The target was an HMA domain-containing protein from a Gammaproteobacteria bacterium.

Target sequence: MNMVQVYISETLNANRLRDVKDMMLTIPHVHNVEFNDKLPHDMLVEFDANYNVPISIVKKLENEGIHLDIISA

Starting nanobody, numbered sequentially along the chain: QVQLVESGGGLVQAGGTLKLSCAASGSVSSIIEMAWYRQAPGKQRELVASIYRYGTTNYADSVKGRFTISKDNAENTLYLRMNSLKPEDTAVYYCKATAVRLRRTYDYWGQGTQVTVSS

Structure prediction before any mutation:
């Protein structure tokens, strides 16, 4: 199990953030996504370490017009 | 289990309008995304439009400005309003629902409804 921090460049409202969480949950091998409404640029994504999920996160969000950076711990 | 039933397809002249409906039933509370796909003869199934639980929509470039996806959460019904229809919009249109339960993703498909646009 791996985790990454996703930094979203745009300032998204609460409904859009919830939909972005749902978008990431549809990515194969993503297990959990967490964010804090008071820190709306940061999401924590937990995924199966056997798969290159960060590439899929970037592709999914860029297709939605969302710019992001992936930050590994 | 989620069941999806499409309706509203038919034969229409180019420039015309149709409204498709997709009624969802069963375990609908875990649905996070609904979408319309279409498949023309000899082609692969392609995304037409999608809508997420909290209102974010996406459209294929070929339908932007002409088609509108919407949903009625009280009735668990997905809609696609298709304006300015073209012969190239002719296809079987499928409703898709994506659900997440216990960290697993489940996809459900309807049986499809035929849309035919004559020149």
């Amino acid at each position: 199990m791996n985790m990454v921090q996703v930094y979203i460049s745009e300032t998204l409202n609460a409904n859009r953030l919830r939909d972005v969480k749902d978008m990431m949950l549809t990515i194969p091998h993503v297990h959990n996504v967490e964010f804090n409404d008071k820190l709306p640029h940061d999401m924590l994504v937990e995924f199966d370490a056997n798969y290159n999920v960060p590439i899929s996160i970037v592709k999914k969000l860029e297709n939605e017009g969302i710019h992001l950076d992936i930050i590994s711990a | 289990q989620v069941q999806l039933v499409e309706s509203g397809g038919g034969l229409v002249q180019a420039g015309g309008t149709l409204k498709l409906s997709c009624a969802a039933s069963g375990s609908v509370s875990s649905i996070i995304e609904m979408a319309w796909y279409r498949q023309a003869p000899g082609k692969q199934r392609e995304l037409v439009a999608s809508i997420y639980r909290y209102g974010t929509t996406n459209y294929a470039d070929s339908v932007k400005g002409r088609f509108t996806i919407s949903k009625d959460n009280a009735e668990n019904t997905l809609y696609l309003r298709m304006n300015s229809l073209k012969p190239e919009d002719t296809a079987v249109y499928y409703c898709k629902a994506t659900a997440v339960r216990l960290r697993r993703t489940y996809d459900y498909w309807g049986q499809g409804t035929q849309v035919t646009v004559s020149s």

All structures and binding outcomes described here were computational predictions, and none was measured.

The first variant changed T to M at position 105, in the binder's CDR3, where threonine formed a hydrogen bond to the backbone of target L25. The edit was expected to reduce affinity, and the starting design remained the baseline. Methionine rested against target T26 but had no hydroxyl to offer the backbone. The added packing probably did not repay the lost bond.

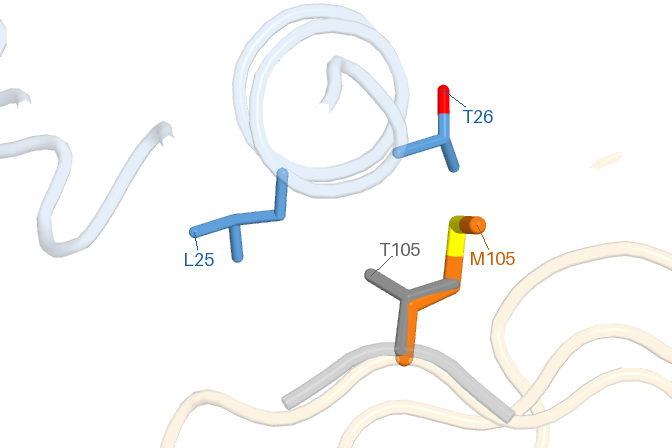
T to M at position 105 is shown near target L25 and T26, with the old side chain gray, the new one orange and target residues blue. The close-ups each come from a single predicted structure, whose polar contacts are dashed; the discussion ignores those that don't recur across predictions.

In CDR2, Y to T at position 54 replaced a tyrosine that lay against target N15, R18 and D19 and made a backbone hydrogen bond with D19. This was expected to reduce affinity greatly, and the edit was dropped. No reliable binding pose emerged. A short, branched side chain presumably could not cover the stretch of helix that the ring had spanned.

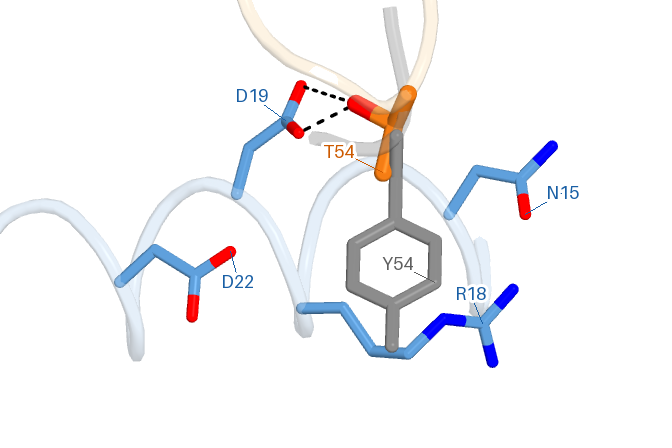
Y to T at position 54 is shown with target N15, R18, D19 and D22.

The edit T to S at position 56 removed a methyl group from a CDR2 residue that touched target R16, D19 and M23 and held D19 through side-chain and backbone hydrogen bonds. Expected to enhance affinity, this variant became the baseline. Serine kept the bonds to D19 and added a hydrogen bond to R16, although it no longer touched M23 and binder N58 lost its bond to target E64. The smaller side chain may have let the hydroxyl settle better between its charged partners.

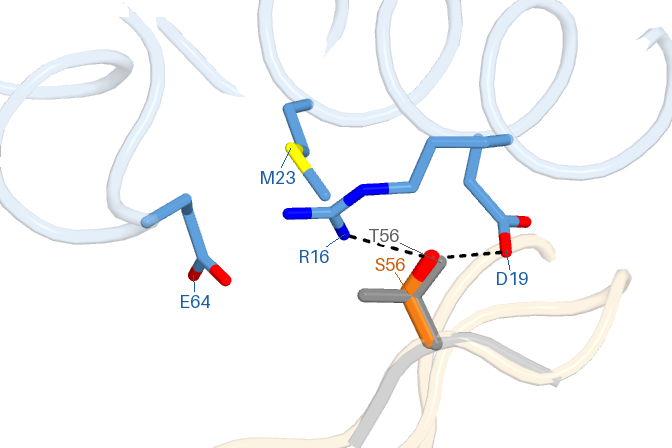
T to S at position 56 is shown with target R16, D19, M23 and E64.

Binder Y52, also in CDR2, packed against target D19, D22 and M23 and formed a hydrogen bond to K60. Changing Y to F at position 52 left predicted affinity about the same, so tyrosine stayed. Phenylalanine kept that packing and reached target T26, while giving up the K60 bond. Binder N58 regained its bond to target E64, but binder I32 and S56 lost packing against target T26 and R16, respectively. The ring appeared to matter more than its hydroxyl.

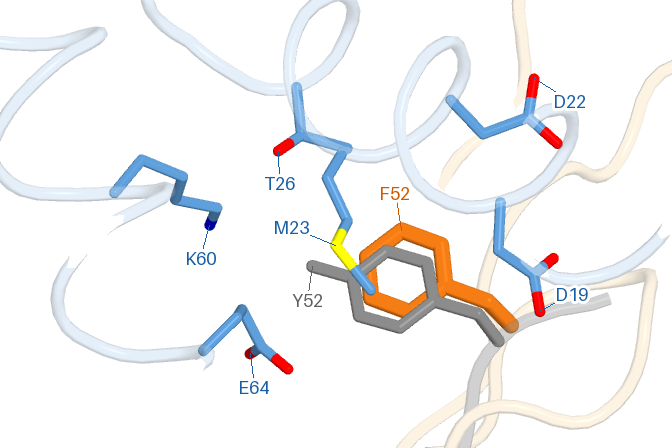
Y to F at position 52 is shown with target D19, D22, M23, T26, K60 and E64.

Next came N to S at position 58, a CDR2 site that only grazed target N63 and E64 in the baseline. Affinity was expected to be essentially unchanged, and the edit was not kept. Serine retained a faint contact with E64. With so little interaction there, shortening the side chain probably had little to disturb.

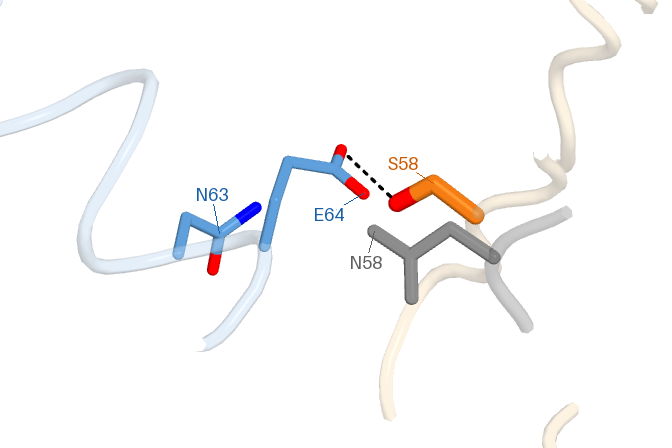
N to S at position 58 is shown with target N63 and E64.

In CDR3, R to L at position 103 replaced an arginine in light contact with target H31, N32 and E46. The substitution was expected to reduce affinity and was set aside. Leucine brushed only H31. Even without close packing, arginine may have contributed through attraction to the acidic E46, since charges interact over longer distances than nonpolar groups do.

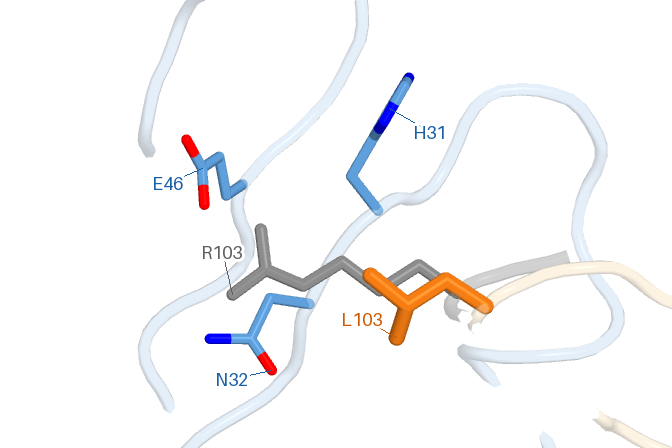
R to L at position 103 is shown with target H31, N32 and E46.

The edit Y to R at position 52 put a flexible, positively charged side chain in place of the ring that covered target D19, D22 and M23 and bonded to K60. A large reduction in affinity was expected, and the baseline stood. The variant could not be placed on the target with confidence. Nearby acidic residues apparently did not make this a good site for arginine, perhaps because it also included the nonpolar M23 and the positive K60.

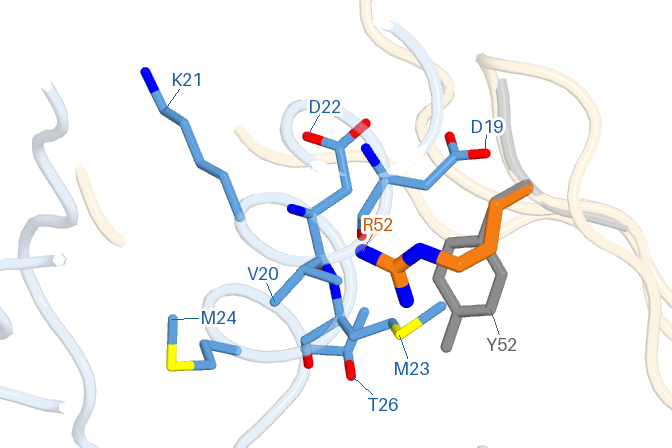
Y to R at position 52 is laid onto the baseline pose beside target residues including D19, D22, M23 and T26.

The neighboring CDR2 residue, R53, formed a salt bridge with target D22. Changing R to Y at position 53 was expected to reduce affinity, so arginine was retained. Tyrosine made only glancing contact with target D19 and D22, and binder S56 stopped packing against target R16. The likely cost was the salt bridge, which a neutral ring could not reproduce.

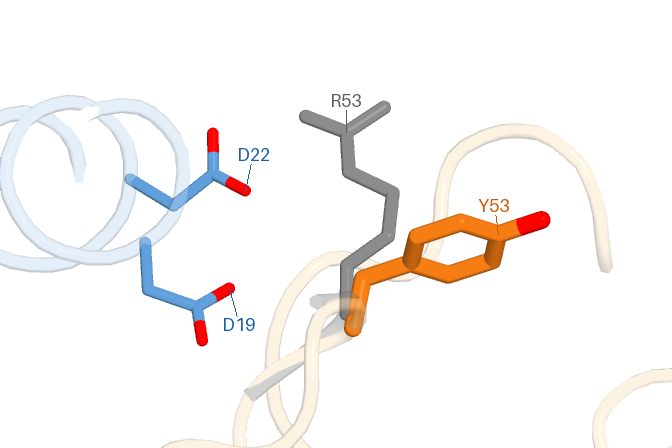
R to Y at position 53 is shown with target D19 and D22.

Another variant, R to I at position 53, exchanged the same partner of target D22 for a branched hydrocarbon. It was expected to reduce affinity sharply and was discarded. The prediction gave no dependable pose from which to read contacts. Isoleucine offered neither a charge nor a side-chain hydrogen bond donor, which plausibly made it a poor neighbor for a carboxylate.

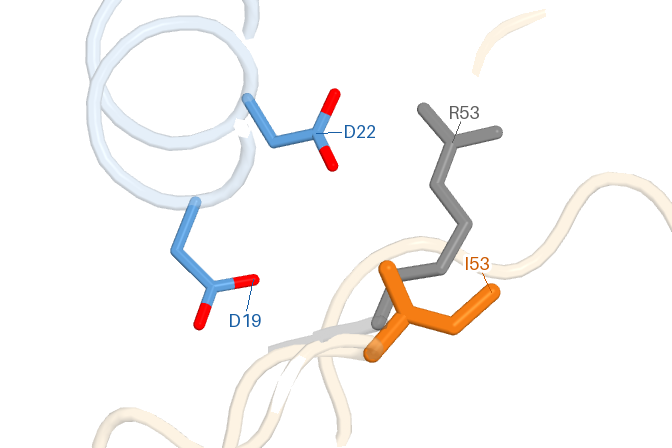
R to I at position 53 is shown with target D19 and D22.

In CDR1, I to T at position 32 altered a residue that rested on target D22 and T26. This edit was expected to reduce affinity and was not carried forward. Threonine packed against D22 alone, while binder Y52 lost both its contact with D22 and its bond to target K60. The nonpolar bulk of isoleucine may have served to cover the helix and to keep the adjoining interface in place.

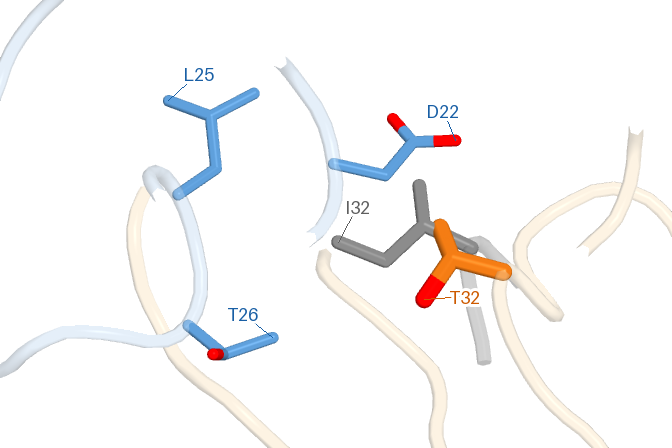
I to T at position 32 is shown with target D22, L25 and T26.

Changing S to G at position 56 removed the side chain that touched and hydrogen-bonded to target R16 and D19. Reduced affinity was expected, and serine stayed. Glycine kept only the backbone bond to D19, and binder Y52 shifted its contacts from target D22 and K60 to E64. Together with the threonine comparison, this suggested that a small residue suited the site only if it still supplied a hydroxyl.

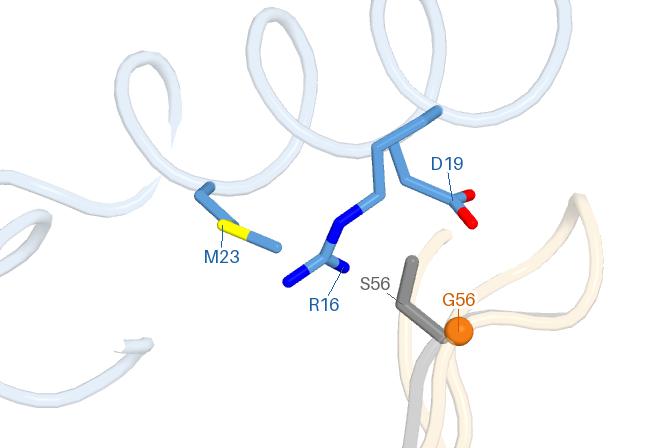
S to G at position 56 is shown with target R16, D19 and M23.

With Y to K at position 54, lysine replaced the tyrosine that lay along target N15, R18 and D19. The edit was expected to reduce affinity severely and was rejected. No trustworthy pose was obtained. Lysine might have paired with D19, but it would also have been near the positive R18. Since threonine had fared similarly, loss of the broad aromatic surface was the simpler explanation.

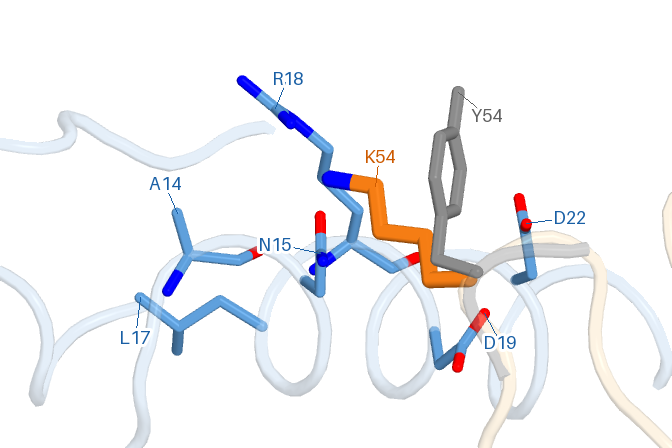
Y to K at position 54 is laid onto the baseline pose beside target residues including N15, R18, D19 and D22.

The edit R to M at position 53 kept a long, flexible side chain but removed the charge that paired with target D22. It was expected to reduce affinity greatly, leaving the baseline as it was. Methionine scarcely reached target D19 and D22. Aromatic, branched and flexible neutral replacements had all fallen short, which pointed to the salt bridge as arginine's main contribution.

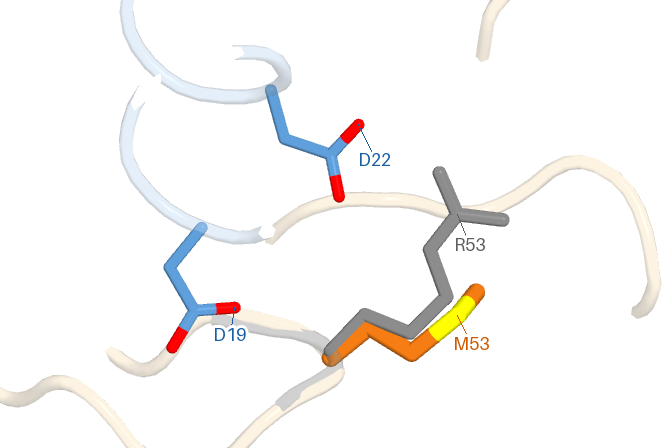
R to M at position 53 is shown with target D19 and D22.

In CDR3, D to E at position 107 lengthened an acidic residue that had no consistent contact with the target. The change was expected to enhance affinity, and it joined S56 in the baseline. Glutamate made no steady contact either. Elsewhere, binder V100 began to pack against target L25, and binder S56 lost its packing against target R16. An indirect adjustment of the loop was possible, but the contacts did not clearly explain the gain.

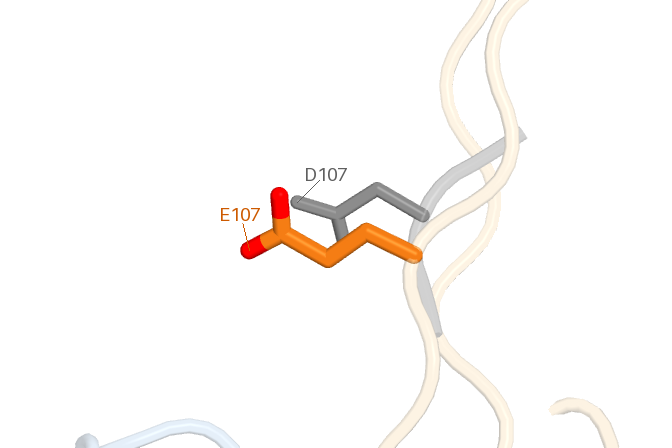
D to E at position 107 is shown with no target residue close enough to be drawn.

On this baseline, Y to K at position 52 replaced the tyrosine that still touched target D19, D22 and M23 and bonded to K60. The edit was expected to reduce affinity and was dropped. Lysine packed against D19 and M23 and formed a salt bridge with target E64, while binder R103 gained packing against target H31. However, binder S56 lost its bond to target R16, and binder N58 and V100 lost packing against target E64 and L25, respectively. A new ion pair apparently could not offset losing the ring and these surrounding contacts.

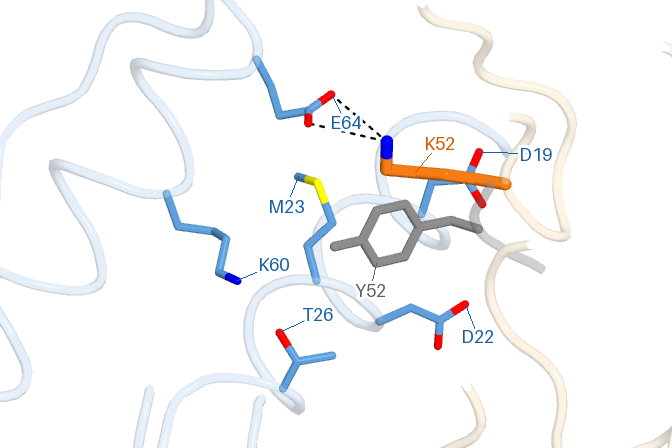
Y to K at position 52 is shown with target D19, D22, M23, T26, K60 and E64.

The variant with Y to M at position 52 presented a flexible, nonpolar side chain to the same patch of target D19, D22, M23 and K60. Its expected effect was to reduce affinity, so tyrosine remained. Methionine preserved the packing partners but not the K60 bond. Binder V100 and T105 lost their interactions with target L25, although binder S56 regained packing against target R16 and binder R103 bonded to the backbone of target H31. Because phenylalanine had been tolerated without the K60 bond, a flat, rigid ring seemed more important than nonpolar character alone.

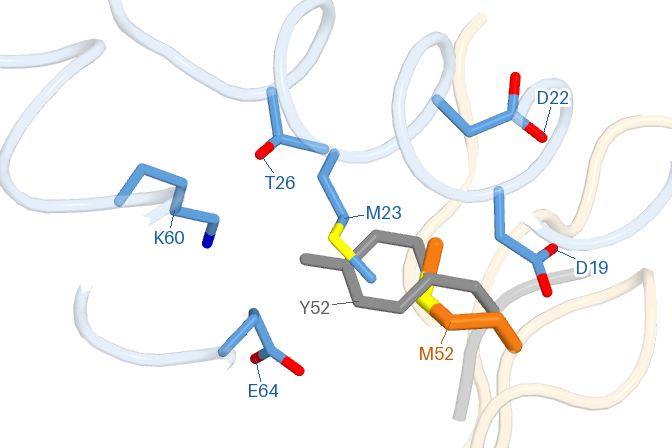
Y to M at position 52 is shown with target D19, D22, M23, T26, K60 and E64.

Changing I to N at position 32 introduced a polar amide where isoleucine packed against target D22. This was expected to reduce affinity by a wide margin, and the edit was not kept. The bound arrangement was too uncertain to interpret. As with threonine, the result was consistent with a need for nonpolar bulk at this CDR1 site.

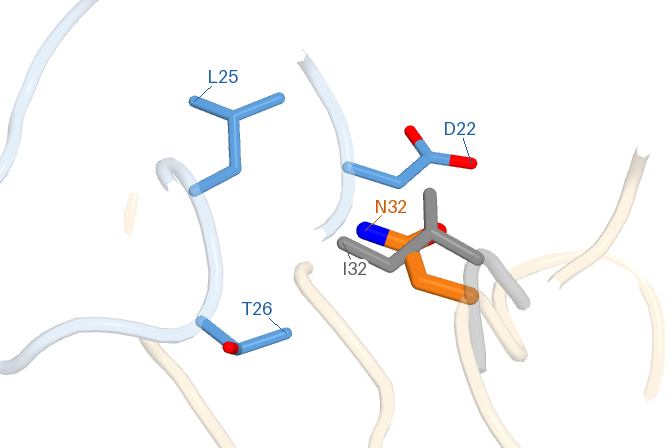
I to N at position 32 is shown with target D22, L25 and T26.

In CDR3, V to H at position 100 replaced a valine that leaned on target L25. The edit was expected to enhance affinity greatly, and the variant became the baseline. Histidine packed against target L25 and H31 and formed hydrogen bonds to the backbone of each. Binder I32 also reached L25, while binder R53 and R103 gained backbone hydrogen bonds with target D19 and H31, respectively. The imidazole ring probably suited the site because it combined a packing surface with polar atoms that valine lacked, helping the neighboring loops to settle.

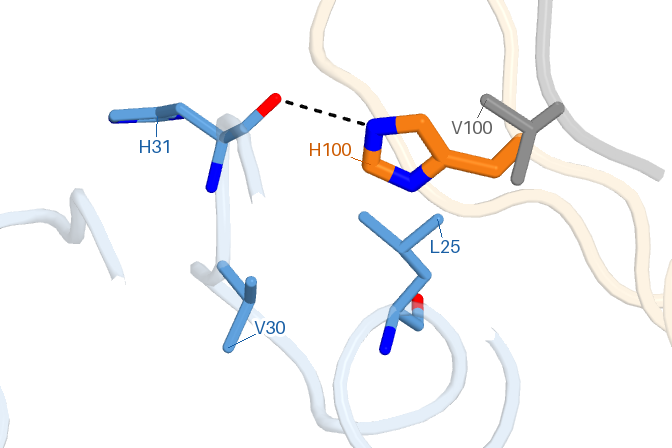
V to H at position 100 is shown with target L25, V30 and H31.

The edit E to Y at position 33 changed a CDR1 residue that lay against target T26. Little change in affinity was expected, and glutamate was retained. Tyrosine also packed against T26. Binder N58 gained a hydrogen bond to target E64 as binder Y52 lost its bond to target K60. This contact with T26 seemed to depend little on charge or aromatic character.

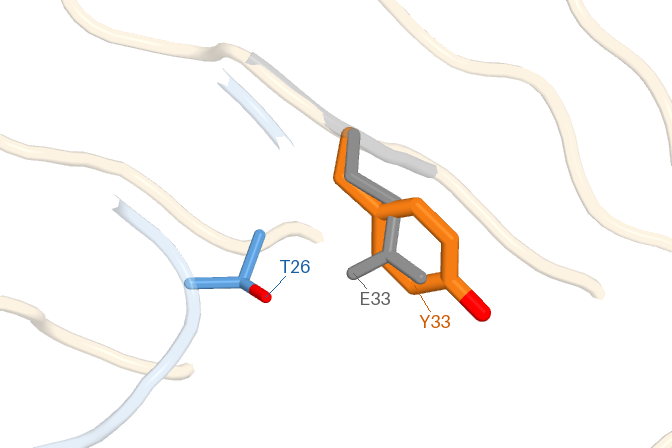
E to Y at position 33 is shown with target T26.

The best design overall carried T to S at position 56, D to E at position 107 and V to H at position 100. Together these edits were expected to enhance affinity greatly over the starting nanobody, and the interface was predicted with confidence.

Final sequence: QVQLVESGGGLVQAGGTLKLSCAASGSVSSIIEMAWYRQAPGKQRELVASIYRYGSTNYADSVKGRFTISKDNAENTLYLRMNSLKPEDTAVYYCKATAHRLRRTYEYWGQGTQVTVSS

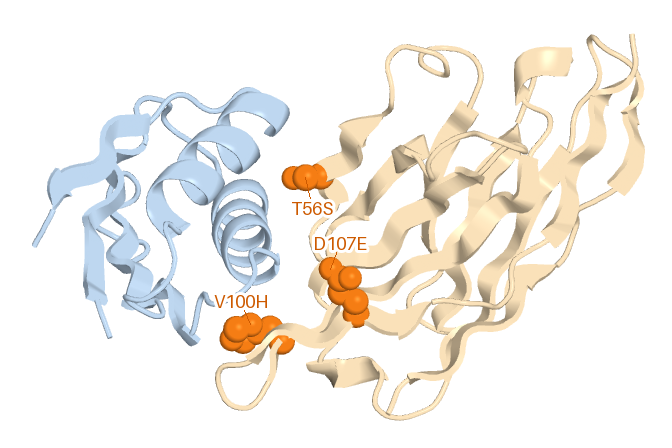
The whole final complex is shown with the target pale blue, the binder pale orange and the side chains that differ from the start as orange spheres.

The predictions favored a binder whose CDR2 gripped the target helix around D19 and D22. They called for an aromatic ring at binder position 52, either tyrosine or phenylalanine, an arginine at 53 to pair with target D22, and a tyrosine at 54 to cover target N15, R18 and D19. Serine was preferred at 56 for its hydrogen bonds to target R16 and D19, while backbone bonds along binder positions 53 to 56 also engaged D19.

Beside this anchor, the predictions favored nonpolar isoleucine at binder position 32 against target D22, L25 and T26, and a CDR3 able to bond to the target backbone. Binder H100 did so at target L25 and H31, binder T105 at L25, and binder R103 at H31, with a further salt bridge to target E46. Glutamate was preferred at binder position 107 for unclear reasons, and positions 33 and 58 tolerated the substitutions tried. The edits to avoid, by these predictions, were those that removed the rings at 52 or 54, the positive charges at 53 or 103, or the hydroxyls at 56 or 105, and those that made position 32 polar.